# Mutating a minibinder against a BsuBI/PstI family endonuclease

The target is a BsuBI/PstI family type II restriction endonuclease from Cyanophyceae.

Target sequence: MKKQYAQEREMSRIPIVIDGEIKTLSPGGQNILIEKIINDFGSRFTPNGKLIYVGDTDEKFAHFDAAALTDLGVNIDSHGKMPDVIIHFTTNNWLVLIEAVTSHGPINPKRKKELEVLFRNAEIPLVMVTAFLSRKAMVAYLAEIAWETDVWVAEDSTHLIHFNGEYLLQAYQIEKK

Starting binder: MSESEIEELKEEFREFVRLLRRALRGKALRVREFYREDENGLEFNLILYLDPKAFKSIKELAEVLEIFFAFIDKFEER

Computed backbone of the complex, before any changes:
């Protein structure tokens, strides 16, 4: 019983690699999606991007490079709620702000405004992404998704949906192998 | 895979994207395709750019997404 319980707990934790080190996230559907964001979204749409922040539902956070965020002009003393994942996509020089939708809604117009206020002093452009586990989850929230944000569906990990605004021509510059 | 097999897959994907663009004409602003080659093979990526002016309702937006997903499903069956 005790040995099997310990193995079951360890097997339910979610391994991730941050800066070459193996770390784990607490169990749960949102943290499963966070792992997919880091590995599946990150490798495809922000290749060689730098992880700044990784949330965890049961911990304060799994990773936070506060110095890097301060160097980009963002004040970490803000009372605003952090997005679930922050990536500095250095190729395009974007600060990519990602919400993992499992228990709260997508980046809707109100949340988009909140993130704009929180990151108002950022010295680089903001890109906002809502991540879903499935197409069904995405369609359920379709009316709430803010324009001028991106949508990524983990079960279709190789594709991205851009809810366009006036910046259509500014495209992801994905480094070729 | 041989270089000729890789080029055949890329041509299949280009034809798929051409058909997708046709099906989305007047609704999507752009479809961008990317290729990745690594030790595991060749991967195809898409970015679908939606135009808010092309839709009068959420229902129309959902219909365009259904077209996009149906094409993805058909390509992955190959």
């Amino acid at each position: 019983m005790k040995k099997q319980y310990a193995q079951e707990r360890e097997m339910s934790r979610i391994p991730i690699v941050i800066d070459g080190e193996i770390k784990t996230l607490s169990p749960g559907g949102q943290n499963i999606l966070i792992e997919k964001i880091i590995n599946d979204f990150g490798s495809r749409f922000t290749p060689n991007g730098k992880l700044i922040y990784v949330g965890d539902t049961d911990e304060k956070f799994a990773h936070f490079d506060a110095a890097a965020l301060t160097d980009l002009g963002v004040n970490i003393d803000s009372h605003g709620k952090m997005p679930d994942v922050i990536i500095h996509f250095t190729t395009n020089n974007w600060l990519v702000l990602i919400e993992a939708v499992t228990s709260h809604g997508p980046i809707n117009p109100k949340r988009k405004k909140e993130l704009e206020v929180l990151f108002r002093n950022a010295e680089i452009p903001l890109v906002m992404v809502t991540a879903f586990l499935s197409r069904k989850a995405m369609v359920a929230y379709l009316a709430e998704i803010a324009w001028e944000t991106d949508v990524w569906v983990a079960e279709d990990s190789t594709h991205l949906i851009h809810f366009n605004g006036e910046y259509l021509l500014q495209a992801y510059q994905i480094e070729k192998k | 895979m041989s270089e000729s097999e890789i080029e055949e897959l890329k041509e299949e994907f280009r034809e798929f994207v051409r058909l997708l663009r046709r099906a989305l004409r007047g609704k999507a602003l752009r479809v961008r395709e990317f290729y990745r080659e690594d030790e595991n093979g060749l991967e195809f990526n898409l970015i679908l750019y939606l135009d808010p002016k092309a839709f009068k309702s959420i229902k129309e937006l959902a219909e365009v997404l259904e077209i996009f997903f149906a094409f993805i499903d058909k390509f992955e069956e190959r």

All structures and outcomes here were computed, and none was measured experimentally.

## Round 1: R36F/P52R

The binder's R36, on its first strand, lay against target R44 and hydrogen-bonded to the S43 and R44 backbone. Loop residue P52 touched target W147 and N164.

In silico, affinity improved over the starting design, making this variant the parent. F36 rested on target K176, while R52 kept W147 and gained a backbone hydrogen bond with N164. Proline lacks a backbone NH, so replacing it may have extended the pairing between the chains, though neither mutation was tested alone.

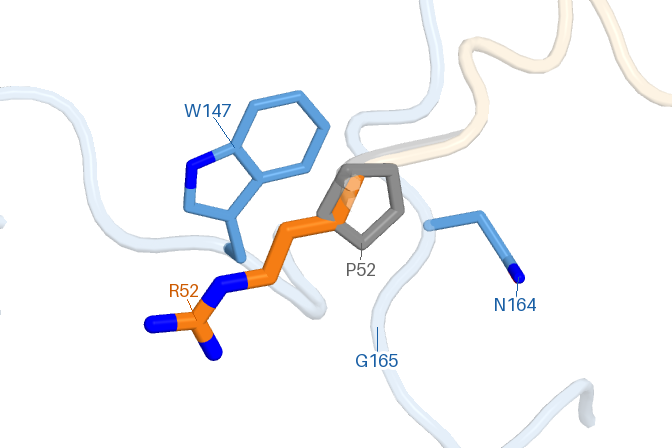
P52R beside target W147, N164 and G165, with the old side chain gray, the new one orange and target residues blue. The close-ups each come from a single predicted structure, whose polar contacts are dashed; the discussion ignores those that don't recur across predictions.

## Round 2: L48W/R52Y

On the binder's second strand, L48 made backbone hydrogen bonds with target L160 and H162. R52 met W147 and N164.

The predicted call was much weaker binding. Both positions kept their backbone bonds, and Y52 added target G165, but binder E43 and N45 lost T158. Bulky tryptophan may have distorted the strand.

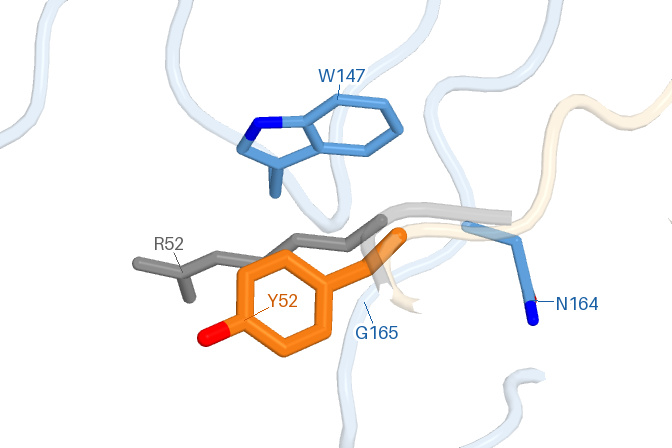
R52Y with target W147, N164 and G165.

## Round 3: E43Q/L65D

Binder E43, on the second strand, formed a salt bridge with target R44 and touched T158. L65, on the second helix, nestled against target M138, L142 and I161.

Modelled affinity turned out far lower, and the binder could not be placed reliably. Burying aspartate in that greasy patch was probably costly, on top of losing the salt bridge.

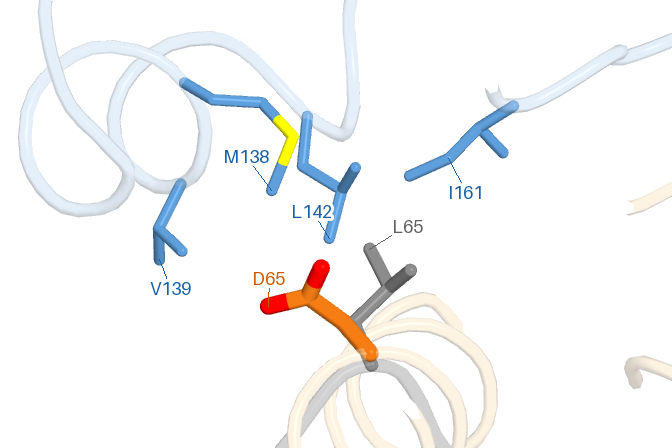
L65D among target M138, V139, L142 and I161.

## Round 4: R30W/F69Q

The binder's first-strand R30 only grazed target L168 and A171, while helical F69 sat against R135, M138 and I161.

In silico, affinity fell far below the parent's, leaving no trustworthy pose. Trading a well-packed ring for polar glutamine is a plausible cause, though W30 may share the blame.

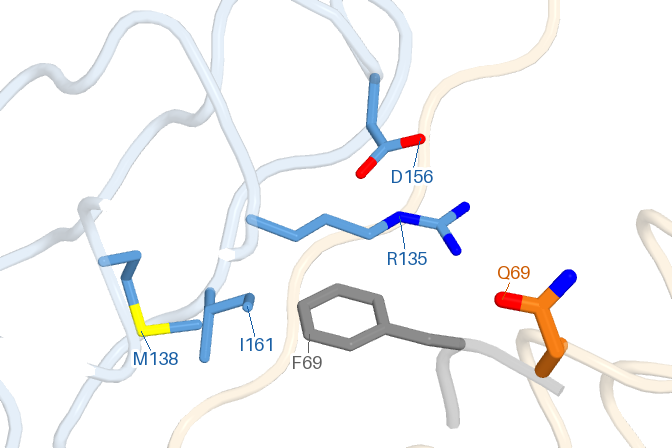
F69Q laid onto the parent's pose, with target R135, M138, D156 and I161.

## Round 5: F34Y/L48K

Binder F34, on the first strand, touched target I174, and L48 paired with L160 and H162.

The prediction was a steep loss of binding, with the binder's placement uncertain. L48 bonded through its backbone, so its side chain may serve the binder's own packing, which neither lysine nor tryptophan would necessarily suit.

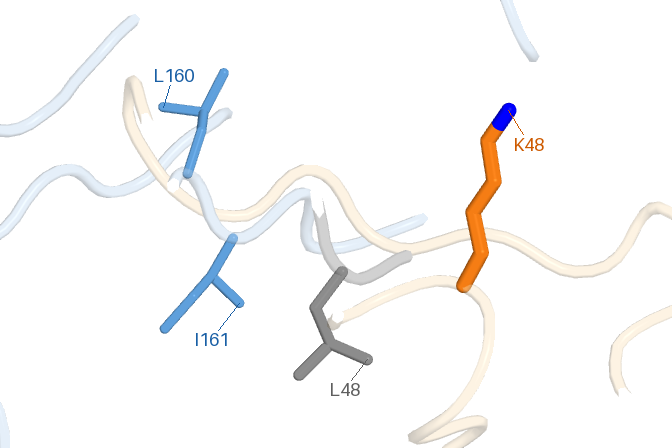
L48K laid onto the parent's pose, with target L160 and I161.

## Round 6: E43Q/R52S

Binder E43 paired with the charge of target R44, and R52 lay on W147 while bonding to N164.

Computed affinity came out lower. S52 preserved both contacts, but Q43 hardly reached R44, pointing to the missing salt bridge as a likely cost.

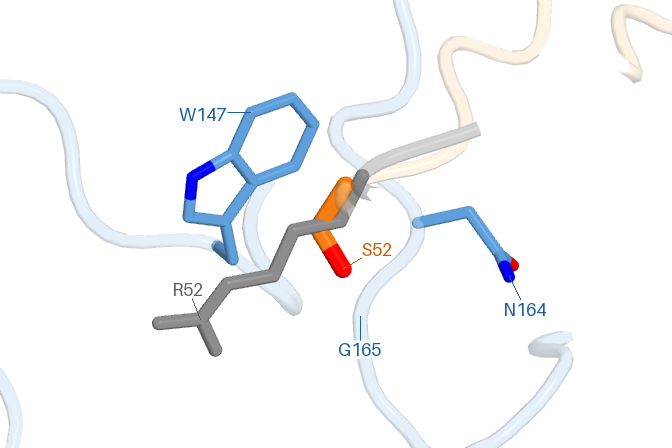
R52S near target W147, N164 and G165.

## Round 7: L29F/L61Y

The binder's first-strand L29 touched target N164, and helical L61 leaned on L142 and W147.

In silico, affinity declined relative to the parent. Y61 added target F163 and a hydrogen bond to the L142 backbone, but F29 found no stable partner and binder F55 lost W147. The larger ring may have crowded its neighbors.

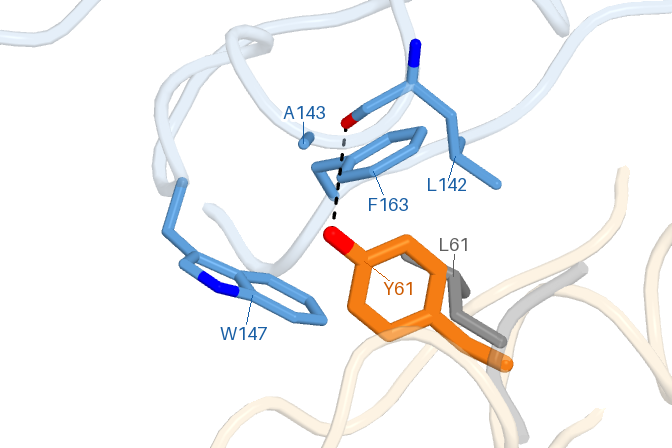
L61Y with target L142, A143, W147 and F163.

## Round 8: E43F/L50I

Binder E43 held the R44 salt bridge. Second-strand L50 sat among target W147, I161 and F163, with backbone bonds to H162 and N164.

The predicted call was sharply reduced binding. I50 retained all those contacts, whereas F43 merely brushed R44. Losing the charge pair again probably hurt, and isoleucine's branching may have fitted less well.

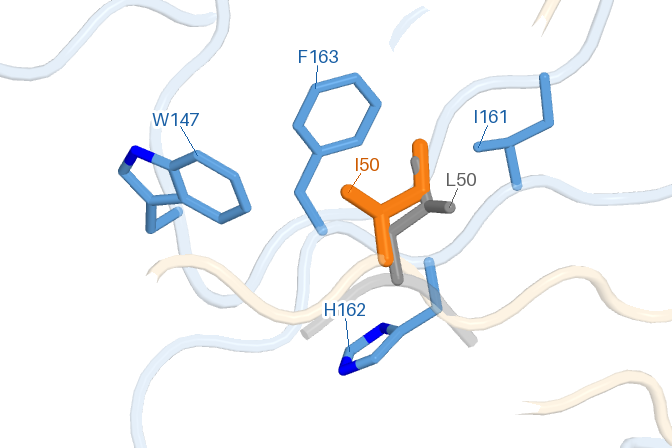
L50I with target W147, I161, H162 and F163.

## Round 9: F34L/F69W

Binder F34 touched target I174, while F69 covered R135, M138 and I161.

Modelled affinity was essentially unchanged, and the parent stayed. L34 made no lasting contact, and W69 exchanged I161 for V139. The site seemed to accommodate a larger aromatic, although opposing effects could have cancelled.

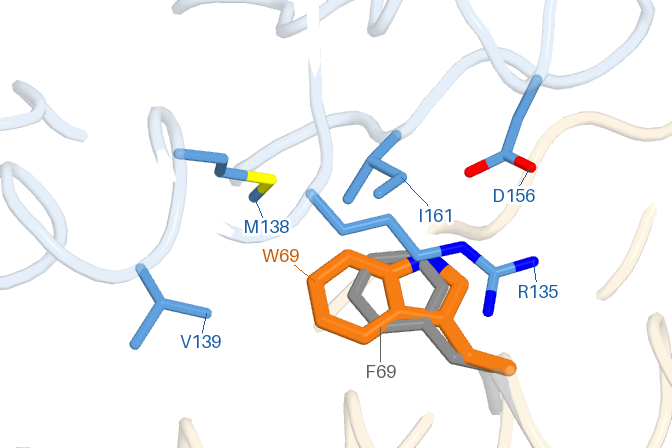
F69W with target R135, M138, V139, D156 and I161.

## Round 10: N45T/L61Y

The binder's second-strand N45 touched target T158, and L61 met L142 and W147.

In silico, affinity dropped below the parent's. T45 added target F45 and a hydrogen bond to T158, and Y61 reached F163, but binder L46 lost its T158 backbone bond. The contacts give no clear explanation, though both Y61 variants fared worse.

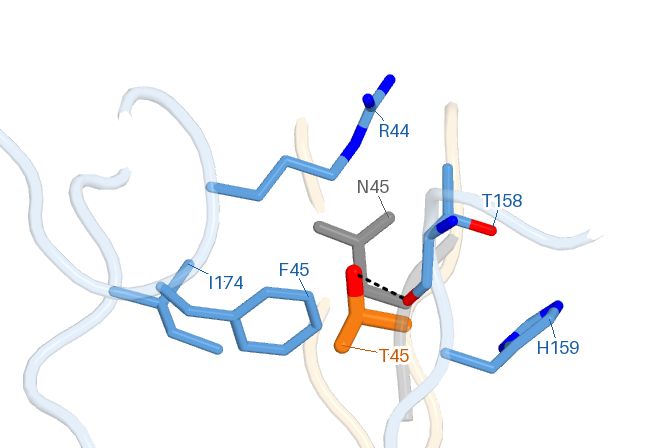
N45T with target R44, F45, T158, H159 and I174.

## Round 11: F36N/D73P

Binder F36 rested on target K176, and D73, in the second helix, formed a salt bridge with R135.

The forecast was far weaker binding, and no dependable pose emerged. Proline removed the charge and probably disrupted the helix, while asparagine offered less nonpolar surface.

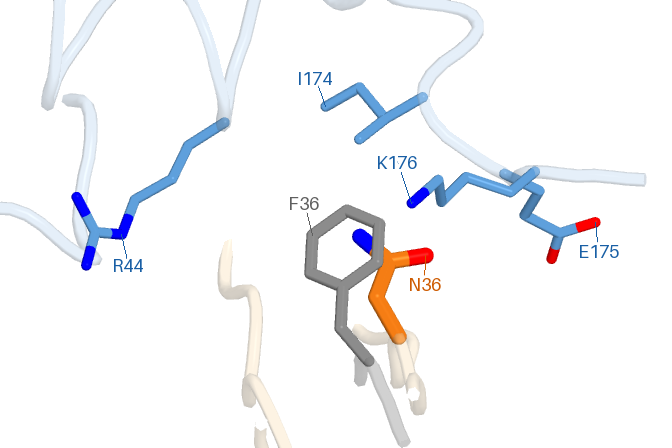
F36N laid onto the parent's pose, with target R44, I174, E175 and K176.

## Round 12: R30E/I58V

Binder R30 skimmed target L168 and A171, while I58, on the second helix, touched L142 and A143.

Computed affinity came out about level, so the parent was retained. E30 had no consistent partner, and V58 kept both contacts. Position 30 appeared peripheral, and a smaller hydrophobic residue seemed sufficient at 58.

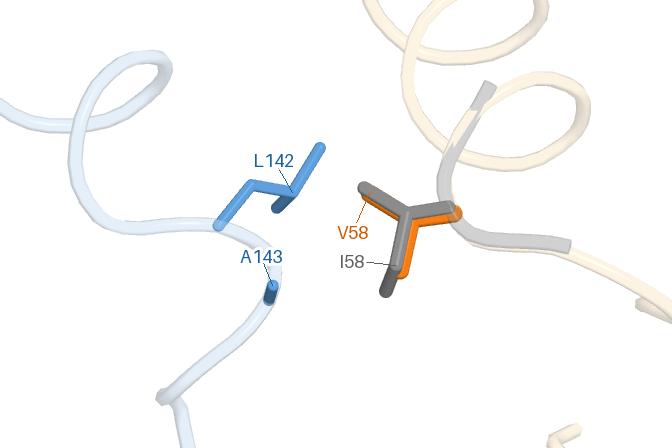
I58V against target L142 and A143.

## Round 13: N45G/F69W

Binder N45 lay against target T158, and F69 against R135, M138 and I161.

In silico, affinity rose above the parent's, and both mutations were carried forward. W69 again swapped I161 for V139. G45 scarcely touched the target, but binder F36 moved from K176 onto target R44, F45 and T158. Removing the asparagine side chain may have made room for that ring. This fits round 9, where W69 came with no net gain, although G45 was never tested alone.

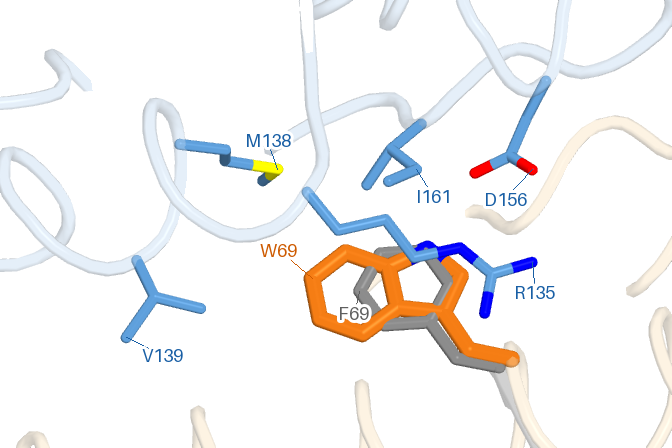
F69W alongside target R135, M138, V139, D156 and I161.

## Round 14: L50S/F55Y

Binder L50 engaged target W147, I161 and F163 and bonded to the H162 and N164 backbone. Loop residue F55 also touched W147.

The predicted call was much poorer binding than the new parent's. The binder shifted, leaving S50 and Y55 touching only W147. Serine was probably too small and polar to anchor the strand's end.

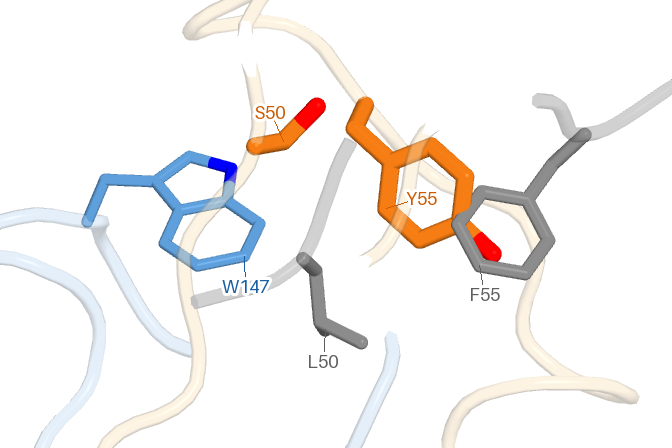
L50S/F55Y with target W147, the old binder laid onto the new pose.

## Round 15: L61N/F68Y

On the binder's second helix, L61 now touched target L142, and F68 touched I161.

Modelled affinity turned out lower. Both contacts survived, and Y68 gained a hydrogen bond to the L160 backbone. That bond may not have repaid the cost of placing polar groups on a hydrophobic face.

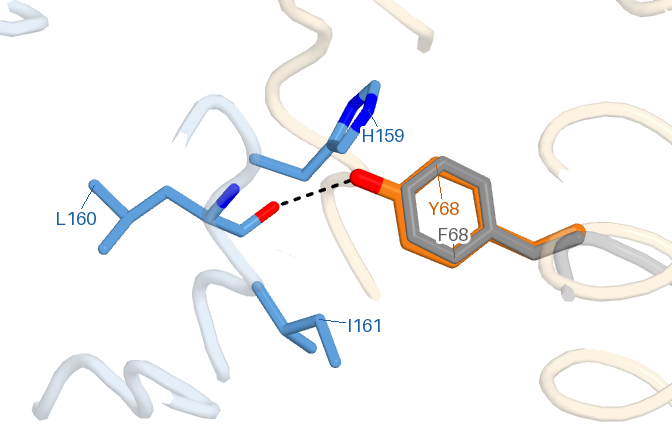
F68Y with target H159, L160 and I161.

## The resulting design

The best design came from round 13 and carried R36F/N45G/P52R/F69W. It was predicted to bind far better than the start, with a confidently modelled interface.

Final binder: MSESEIEELKEEFREFVRLLRRALRGKALRVREFYFEDENGLEFGLILYLDRKAFKSIKELAEVLEIFWAFIDKFEER

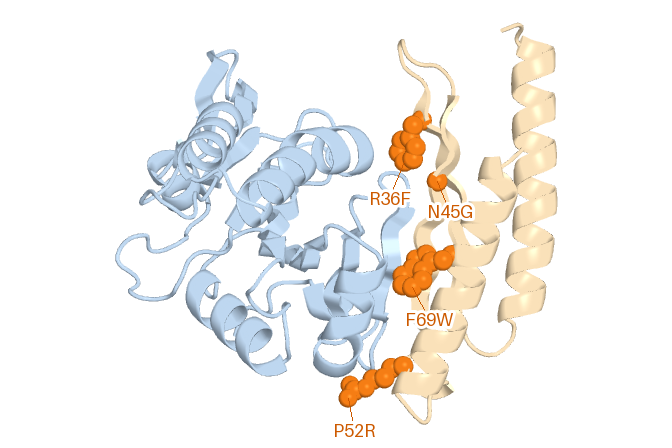
The final complex, with the target pale blue, the binder pale orange and side chains that differ from the start as orange spheres.

## What this target wants

The predictions favor a binder strand pairing with target T158 through N164, using the backbone of positions 44, 46, 48, 50 and 52. Leucine looks safest at 48 and 50, and arginine was the best-performing choice at 52.

Beside that strand, they favor a hydrophobic helix face over target M138, V139, L142, A143 and I161: isoleucine or valine at 58, leucine at 61 and 65, phenylalanine at 68, and a large aromatic at 69. Binder L50 and F55 cover target W147. At the edges, the best design kept acidic E43 and D73 opposite target R44 and R135, and combined F36 with tiny G45.

The predictions argue against polar residues in the hydrophobic patch, tyrosine at 61, proline within the helix and giving up the R44 salt bridge. Since mutations always came in pairs, these single-position preferences remain inferences.